# Editing a nanobody against an ATP synthase subunit

The target was the ATP synthase F1 complex delta/epsilon subunit N-terminal domain-containing protein from the Parcubacteria group.

Target sequence: MSENNMHVSVYSLGKTLYEGTVASATLPAEDGVIGILPHHVPLMTALKSGQMAVHTETGEQTFSIAGGFAYTDGKYLVVLAD

Starting nanobody, numbered sequentially along the chain: QVQLVESGGGLVQAGGSLRLACIASGRTSSIAISAWFRQAPGKEREFVAAIGRSGGLRYYGESVKGRFTISRDNAKNTVYLQMNRLKPEDTAVYFCAATESHYTLLGTPRAWSFWGQGTQVTVSS

Backbone model:
């Protein structure tokens, strides 16, 4: 049981840009970069153009998004990128 | 209630290194994310780096990325900031911050619930 992880799915135009299990993520929200850890209350936020990052035990992966929306319930993080 | 105390500041020549420590006491098990901020005279507090309790989240401000390393020792309730290749523009009071929330706007000082009193870092040219 991996209680320090969450599952991330990033979709754009019907394609999966990323899917995996991560320890944390950063998202480019309108008011700045949000740092997200597992096991929190549900959050939904609009995203602006910028860099998204996920952190796994092997390191950091970054990818650009043009905006969109994110939903996370602390177990799953779903990003609907533009 | 959480209390944070910084140490390790001082005077150093440009190109040098310092390591700051932030020791937490009180309800330390409730801390989810810890950070360092800095404030130079006449400027607003600037985000430096953040780290999650499990060490999974590590995020750096652009001006320090590649030169500073944030780390933690959970057994000692201590968060460290290793500062290498210091520049005169790194001169500031460095503050430790923390939140019990599992998400936060990293660069927004008001998003952090607990703060230390700061430690002075001065980098001479």
């Amino acid at each position: 049981m991996s209680e320090n992880n969450m599952h991330v799915s990033v979709y754009s135009l019907g394609k999966t840009l990323y899917e995996g299990t991560v320890a944390s993520a950063t998202l480019p929200a309108e008011d700045g970069v949000i740092g997200i850890l597992p096991h929190h209350v549900p959050l939904m936020t609009a995203l602006k153009s910028g860099q998204m990052a996920v952190h796994t035990e092997t390191g950091e992966q970054t990818f650009s998004i043009a905006g969109g929306f994110a939903y996370t319930d602390g177990k799953y993080l779903v990003v609907l990128a533009d | 209630q959480v209390q944070l105390v910084e140490s390790g500041g001082g005077l150093v020549q440009a190109g040098g290194s310092l390591r700051l420590a932030c020791i937490a006491s009180g309800r330390t098990s409730s801390i989810a994310i810890s950070a360092w901020f800095r404030q130079a005279p006449g400027k607003e507090r600037e985000f430096v780096a953040a780290i999650g309790r499990s060490g999974g989240l590590r995020y750096y401000g652009e001006s320090v990325k590649g030169r500073f390393t944030i780390s933690r020792d959970n057994a000692k309730n201590t968060v460290y900031l290793q500062m290498n290749r210091l520049k005169p523009e790194d001169t500031a009071v460095y503050f430790c911050a923390a939140t019990e929330s599992h998400y936060t706007l990293l660069g927004t000082p008001r998003a952090w619930s607990f703060w230390g009193q700061g430690t002075q870092v001065t980098v001479s040219s």

All structures and binding effects described here were predicted by computation, and none was measured in an experiment.

## 1. L57Q and Y59Q

L57Q and Y59Q changed the binder's CDR2. L57 had rested against target S24 and L37, with a backbone hydrogen bond to S24, while Y59 lay on target T26 and V33. The variant ranked far lower than the start and could not be placed reliably on the target. Two flexible, polar glutamines probably made poor substitutes for the nonpolar surfaces lost.

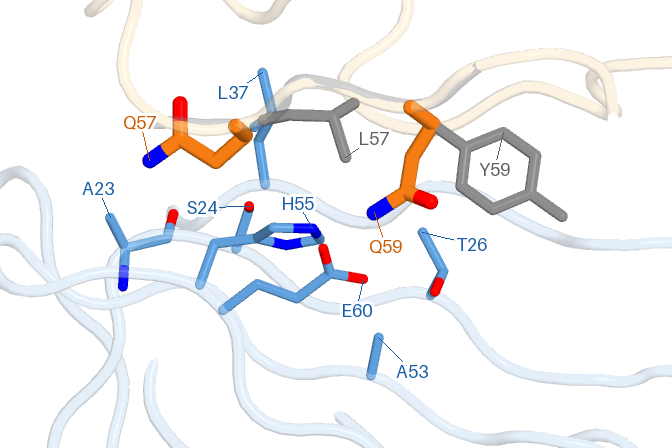
L57Q and Y59Q are overlaid on the earlier pose, with old side chains gray, new ones orange and target residues, including S24, T26 and L37, blue. These views use one predicted model apiece and draw its polar contacts as dashes; the text counts only contacts that most of the models share.

## 2. L57G and Y103F

L57G removed the side chain touching target S24 and L37, and Y103F took the hydroxyl from a CDR3 ring lying against target H40 and L43. The pair was predicted to destabilize the complex greatly, leaving no dependable pose. Losing the leucine was the more drastic change and the likelier cause.

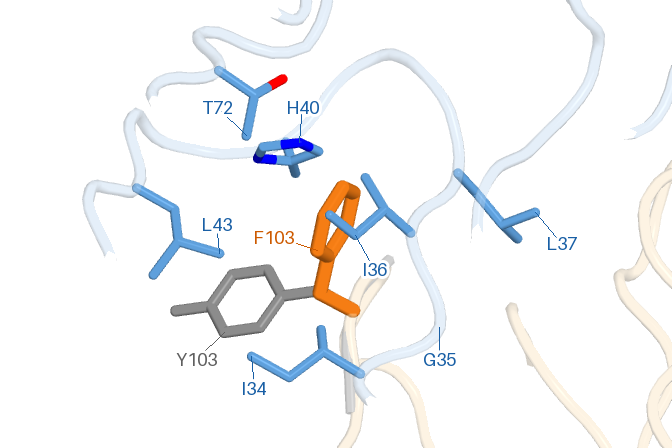
Y103F is overlaid on the earlier pose near target I34, I36, H40 and L43.

## 3. R58T, Y103H and T104M

This variant combined R58T, Y103H and T104M. Binder R58 had only grazed target H55, Y103 had touched target H40 and L43, and T104 had shared a backbone hydrogen bond with target G35. It ranked lower than the start. The binder adopted a different pose, with H103 hydrogen-bonded to target T45, M104 paired with the backbone of target M44, and T58 brushing target M44 and Y71. These contacts apparently did not compensate for the original ones.

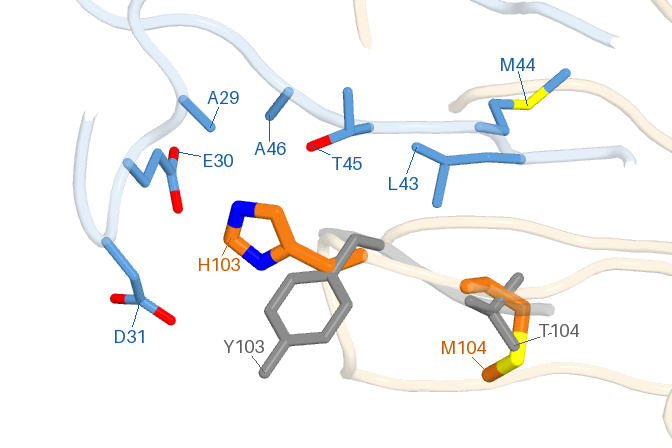
Y103H and T104M appear near target L43, M44 and T45, with the old binder overlaid on the new pose.

## 4. I33P, G52S and Y103F

I33P replaced a CDR1 residue resting on target L37, G52S enlarged one that just reached the same leucine, and Y103F altered the ring against target H40 and L43. Predicted binding was much weaker, with no clear pose. Proline may have distorted CDR1, or serine may have crowded the interface, but the three effects could not be separated.

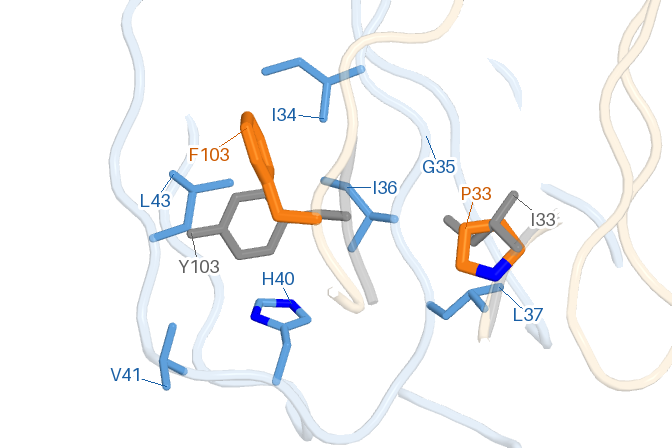
Y103F and I33P are overlaid on the earlier pose near target L37, H40 and L43.

## 5. G56I and L106Y

G56I replaced a glycine whose backbone bonded to target S24. L106Y replaced a leucine that lay on target G35 and paired with the backbone of target V33. The variant ranked higher and became the best design so far.

I56 now touched target A23, H55, T56 and E57, although binder positions 56 and 57 lost their hydrogen bonds to S24. Y106 kept the backbone pairing, covered target T26 and V33 through G35, and hydrogen-bonded to T26. Broader packing at either or both sites probably outweighed the lost bonds.

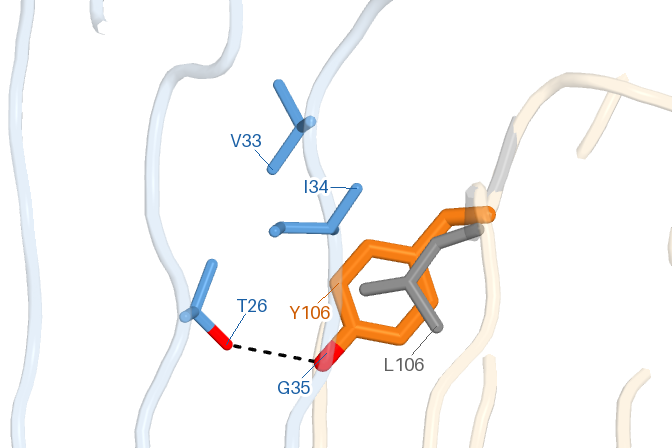
L106Y is shown with target T26, V33, I34 and G35.

## 6. L105Y, Y106F and S113A

L105Y enlarged a residue touching target D31, G32 and I34, Y106F altered the tyrosine bonded to target T26, and S113A changed a position without lasting target contact. The variant was predicted to bind more tightly, and all three edits were carried forward.

Y105 kept the same neighbors, while F106 retained the backbone pairing and lay on target T26, V33 and G35. Binder Y103 gained contact with target H40, and Y59 lost target T26. The hydrogen bond to T26 thus seemed dispensable, though the contacts did not single out a source for the gain.

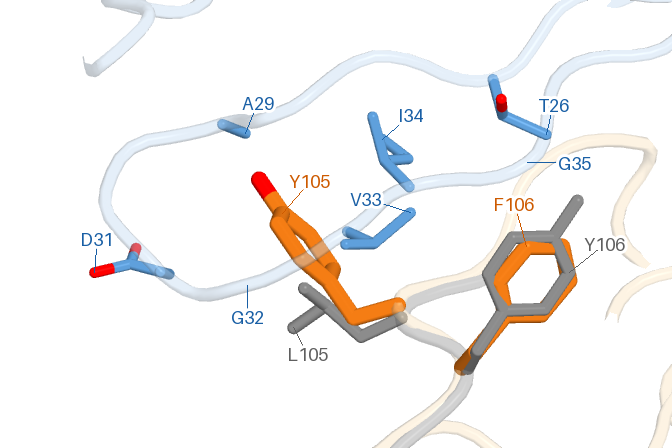
Y106F and L105Y are shown with target T26, D31, G32, V33, I34 and G35.

## 7. H102W, T104I and F106L

H102W, T104I and F106L changed three residues that paired with the target backbone at L37, G35 and V33, respectively. H102 also touched target L37, H39 and H40 and bonded to the backbone of P38. The variant ranked far below the best design so far, and its pose was uncertain. Extra bulk at 102 or 104 may have disturbed the alignment that backbone hydrogen bonds require.

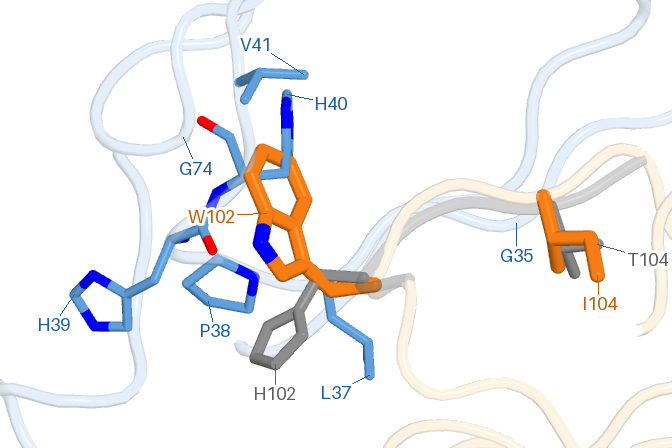
H102W and T104I are overlaid on the earlier pose near target G35, L37, H39 and H40.

## 8. I56N, H102W and Y105L

I56N put a polar group where isoleucine had met target A23, H55 and E57. H102W enlarged the ring beside the target's L37 to H40 loop, and Y105L removed the ring on target D31, G32 and I34. Together they were predicted to destabilize the complex severely.

N56 bonded to target A23 and S24 but lost H55 and E57. W102 kept its pairing with target L37 but lost P38 and H40, while L105 retained the tyrosine's neighbors. Reduced packing at 56 and a poor fit at 102 were both plausible causes.

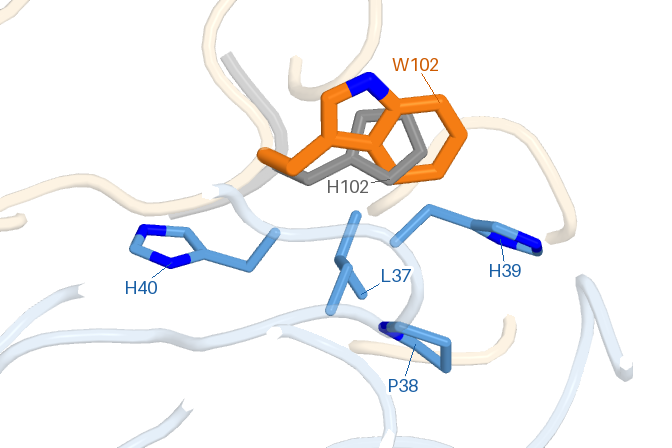
H102W is shown with target L37, P38, H39 and H40.

## 9. Y59W and Y103Q

Y59W enlarged the ring on target V33, and Y103Q replaced the one nestled among target I34, I36, H40 and L43. The variant ranked much lower and gave no trustworthy pose. Glutamine probably suited that largely hydrophobic patch poorly, although the tryptophan could also have interfered.

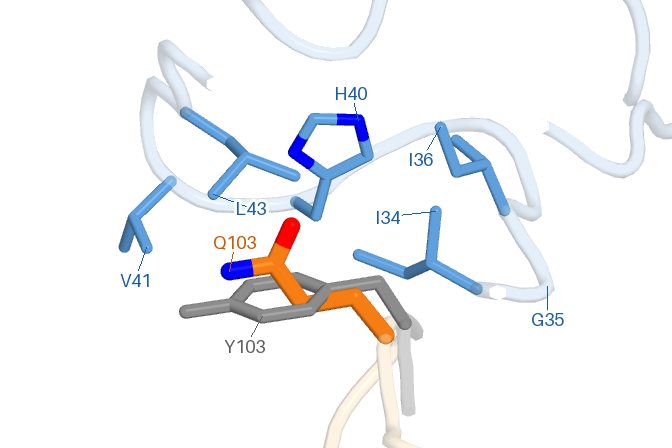
Y103Q is overlaid on the earlier pose near target I34, I36, H40 and L43.

## 10. L57E and F106Y

L57E introduced a charge against target S24 and L37, and F106Y restored a hydroxyl to the ring on target T26, V33 and G35. The variant was predicted to bind far more weakly.

E57 kept the leucine's neighbors, but Y106 retained only its backbone pairing and contact with target G35. Binder Y59 regained target T26, and H102 lost target H40. Since Y106 had been accommodated in variant 5, the cost of stripping water from glutamate was the stronger suspect.

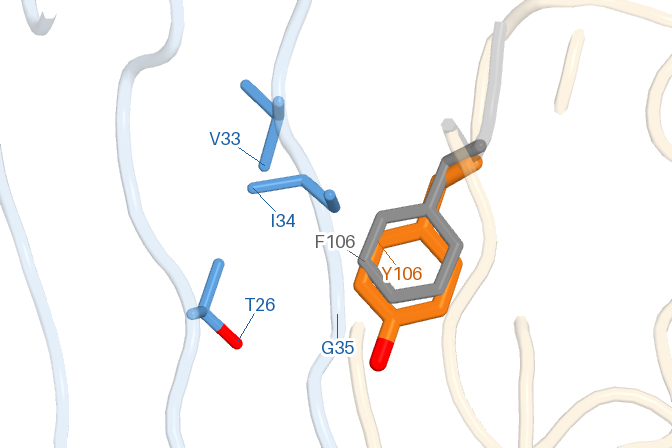
F106Y is shown with target T26, V33, I34 and G35.

## 11. Y59F and Y105D

Y59F trimmed the residue touching target V33, and Y105D replaced the ring on target D31, G32 and I34. The pair ranked far lower, with no convincing placement on the target. Aspartate offered less packing surface and may have been repelled by target D31, though its effect was not isolated.

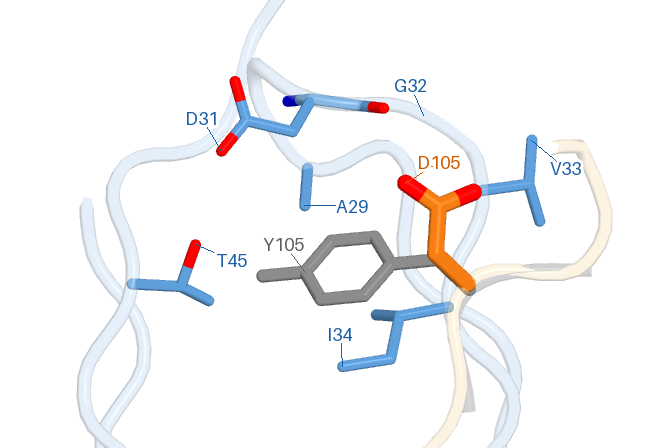
Y105D is overlaid on the earlier pose near target D31, G32 and I34.

## 12. Y103I and F106L

Y103I replaced the ring among target I34, I36, H40 and L43, and F106L replaced the ring on target T26, V33 and G35. The ranking was essentially unchanged, and neither edit was kept. I103 reached the same four residues, while L106 held the backbone pairing and touched target I34 and G35. Hydrophobic character therefore seemed to matter more than aromaticity at these sites.

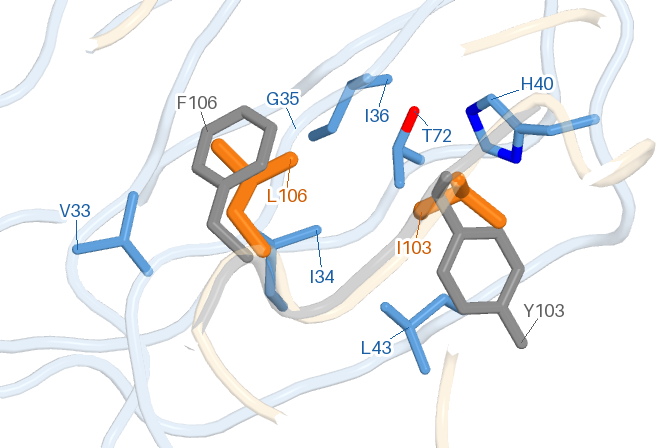
Y103I and F106L are shown with target V33 through I36, H40 and L43.

## 13. S29F and T104V

S29F changed a CDR1 residue with no persistent target contact, and T104V changed the backbone partner of target G35. Predicted binding stayed about the same, so the best design so far was retained. F29 found no steady partner, V104 preserved the pairing, and F106 gained target I34. Valine resembles threonine in shape, suggesting that the hydroxyl at 104 contributed little.

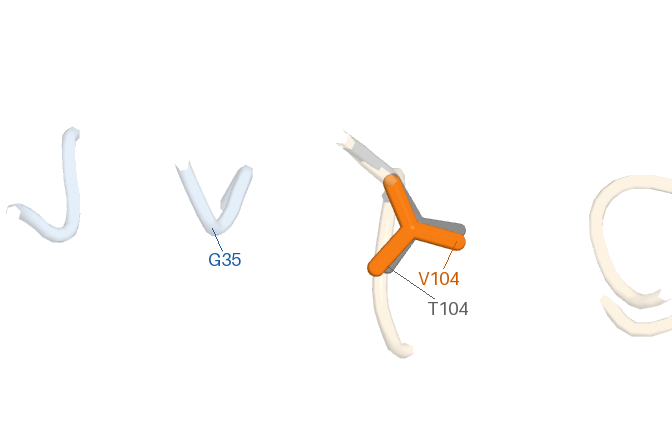
T104V is shown with target G35.

## 14. L57T and T104H

L57T shortened the side chain on target S24 and L37, and T104H placed a ring on the residue paired with target G35. The variant ranked much lower and lacked a reliable pose. Every replacement of L57 had now accompanied a large drop, suggesting that its packing mattered, although each came with another edit.

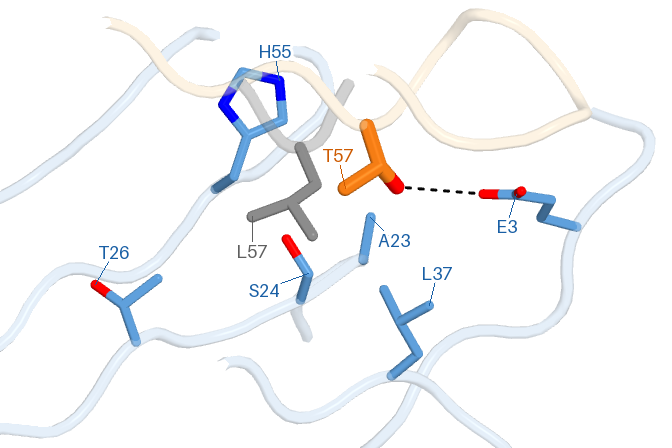
L57T is shown with target S24, T26, L37 and H55.

## 15. I56K, Y105R and F106L

I56K replaced the residue on target A23, H55 and E57, Y105R the one on target D31, G32 and I34, and F106L the one on target T26, V33 and G35. The edits were predicted to destabilize the complex greatly, and no credible pose emerged. Since leucine at 106 had been tolerated, the new positive charges were likelier causes, despite the acidic target residues nearby.

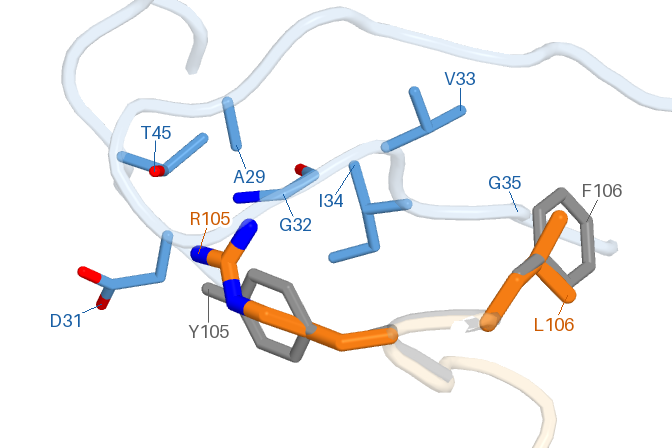
Y105R and F106L are overlaid on the earlier pose near target D31 through G35.

## 16. I33F and H102G

I33F enlarged the residue touching target L37. H102G removed the side chain lying against target L37, H39 and H40 and bonded to P38. The variant was predicted to bind more tightly and became the best design so far.

F33 spread across target G35, I36 and L37, while G102 kept only the backbone pairing. Binder L57 traded target L37 for T26 and H55, and I56 lost target A23 and H55. The wider reach of F33 may have supplied the gain, perhaps with glycine making room.

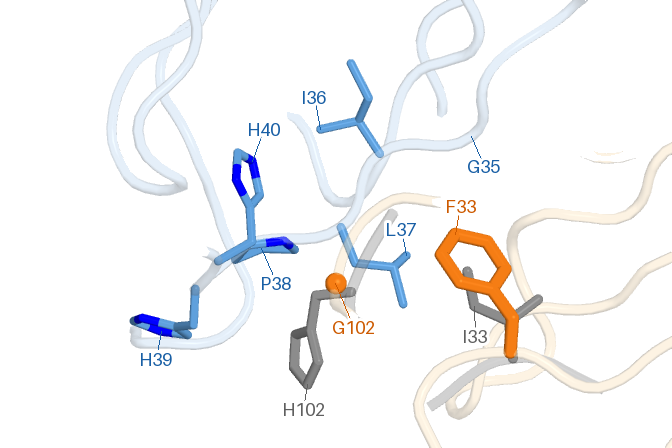
H102G and I33F are shown with target G35 through H40.

## 17. F33I, G102H and Y105R

F33I removed the ring spanning target G35 to L37, G102H restored histidine to the backbone partner of target L37, and Y105R replaced the ring on target D31 and I34. The variant ranked lower and was set aside.

The earlier contacts of binder positions 33, 56, 57 and 102 returned, and R105 touched target D31, G32 and I34. Undoing the previous gain could have explained the drop, leaving the arginine's own effect unclear.

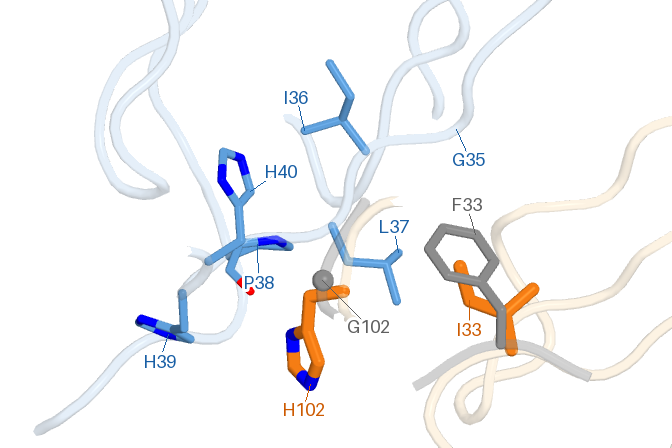
G102H and F33I are shown with target G35 through H40.

## What the predictions favored

Variant 16 was the best overall and ranked far higher than the start, with a confidently predicted interface. It carried I33F, G56I, H102G, L105Y, L106F and S113A.

Final sequence: QVQLVESGGGLVQAGGSLRLACIASGRTSSIAFSAWFRQAPGKEREFVAAIGRSGILRYYGESVKGRFTISRDNAKNTVYLQMNRLKPEDTAVYFCAATESGYTYFGTPRAWAFWGQGTQVTVSS

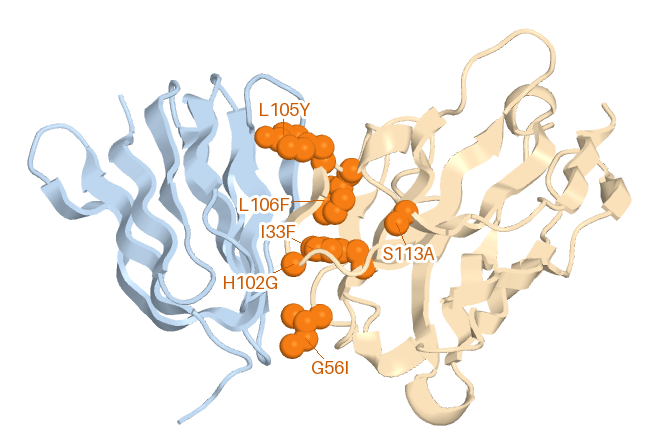
The final complex is shown with the target pale blue, the binder pale orange and side chains that differ from the start as orange spheres.

The predictions favored a CDR3 running alongside the target, with binder positions 102, 104 and 106 forming backbone hydrogen bonds to target L37, G35 and V33. Glycine served at 102 when combined with phenylalanine at 33, and compact threonine or valine suited 104.

Around that pairing, they favored hydrophobic packing: tyrosine or isoleucine at 103 against target I34, I36, H40 and L43, tyrosine at 105 against target D31 and I34, and phenylalanine at 106, with leucine also tolerated. In CDR2, the preferred set was I56 against target E57, L57 against target S24, T26 and H55, and Y59 against target V33.

The changes to avoid were replacing L57, putting charges at 56 or 105, placing glutamine or histidine at 103, and adding tryptophan at 102 or larger side chains at 104. Because edits were always made in combination, each preference for a single position remained an inference.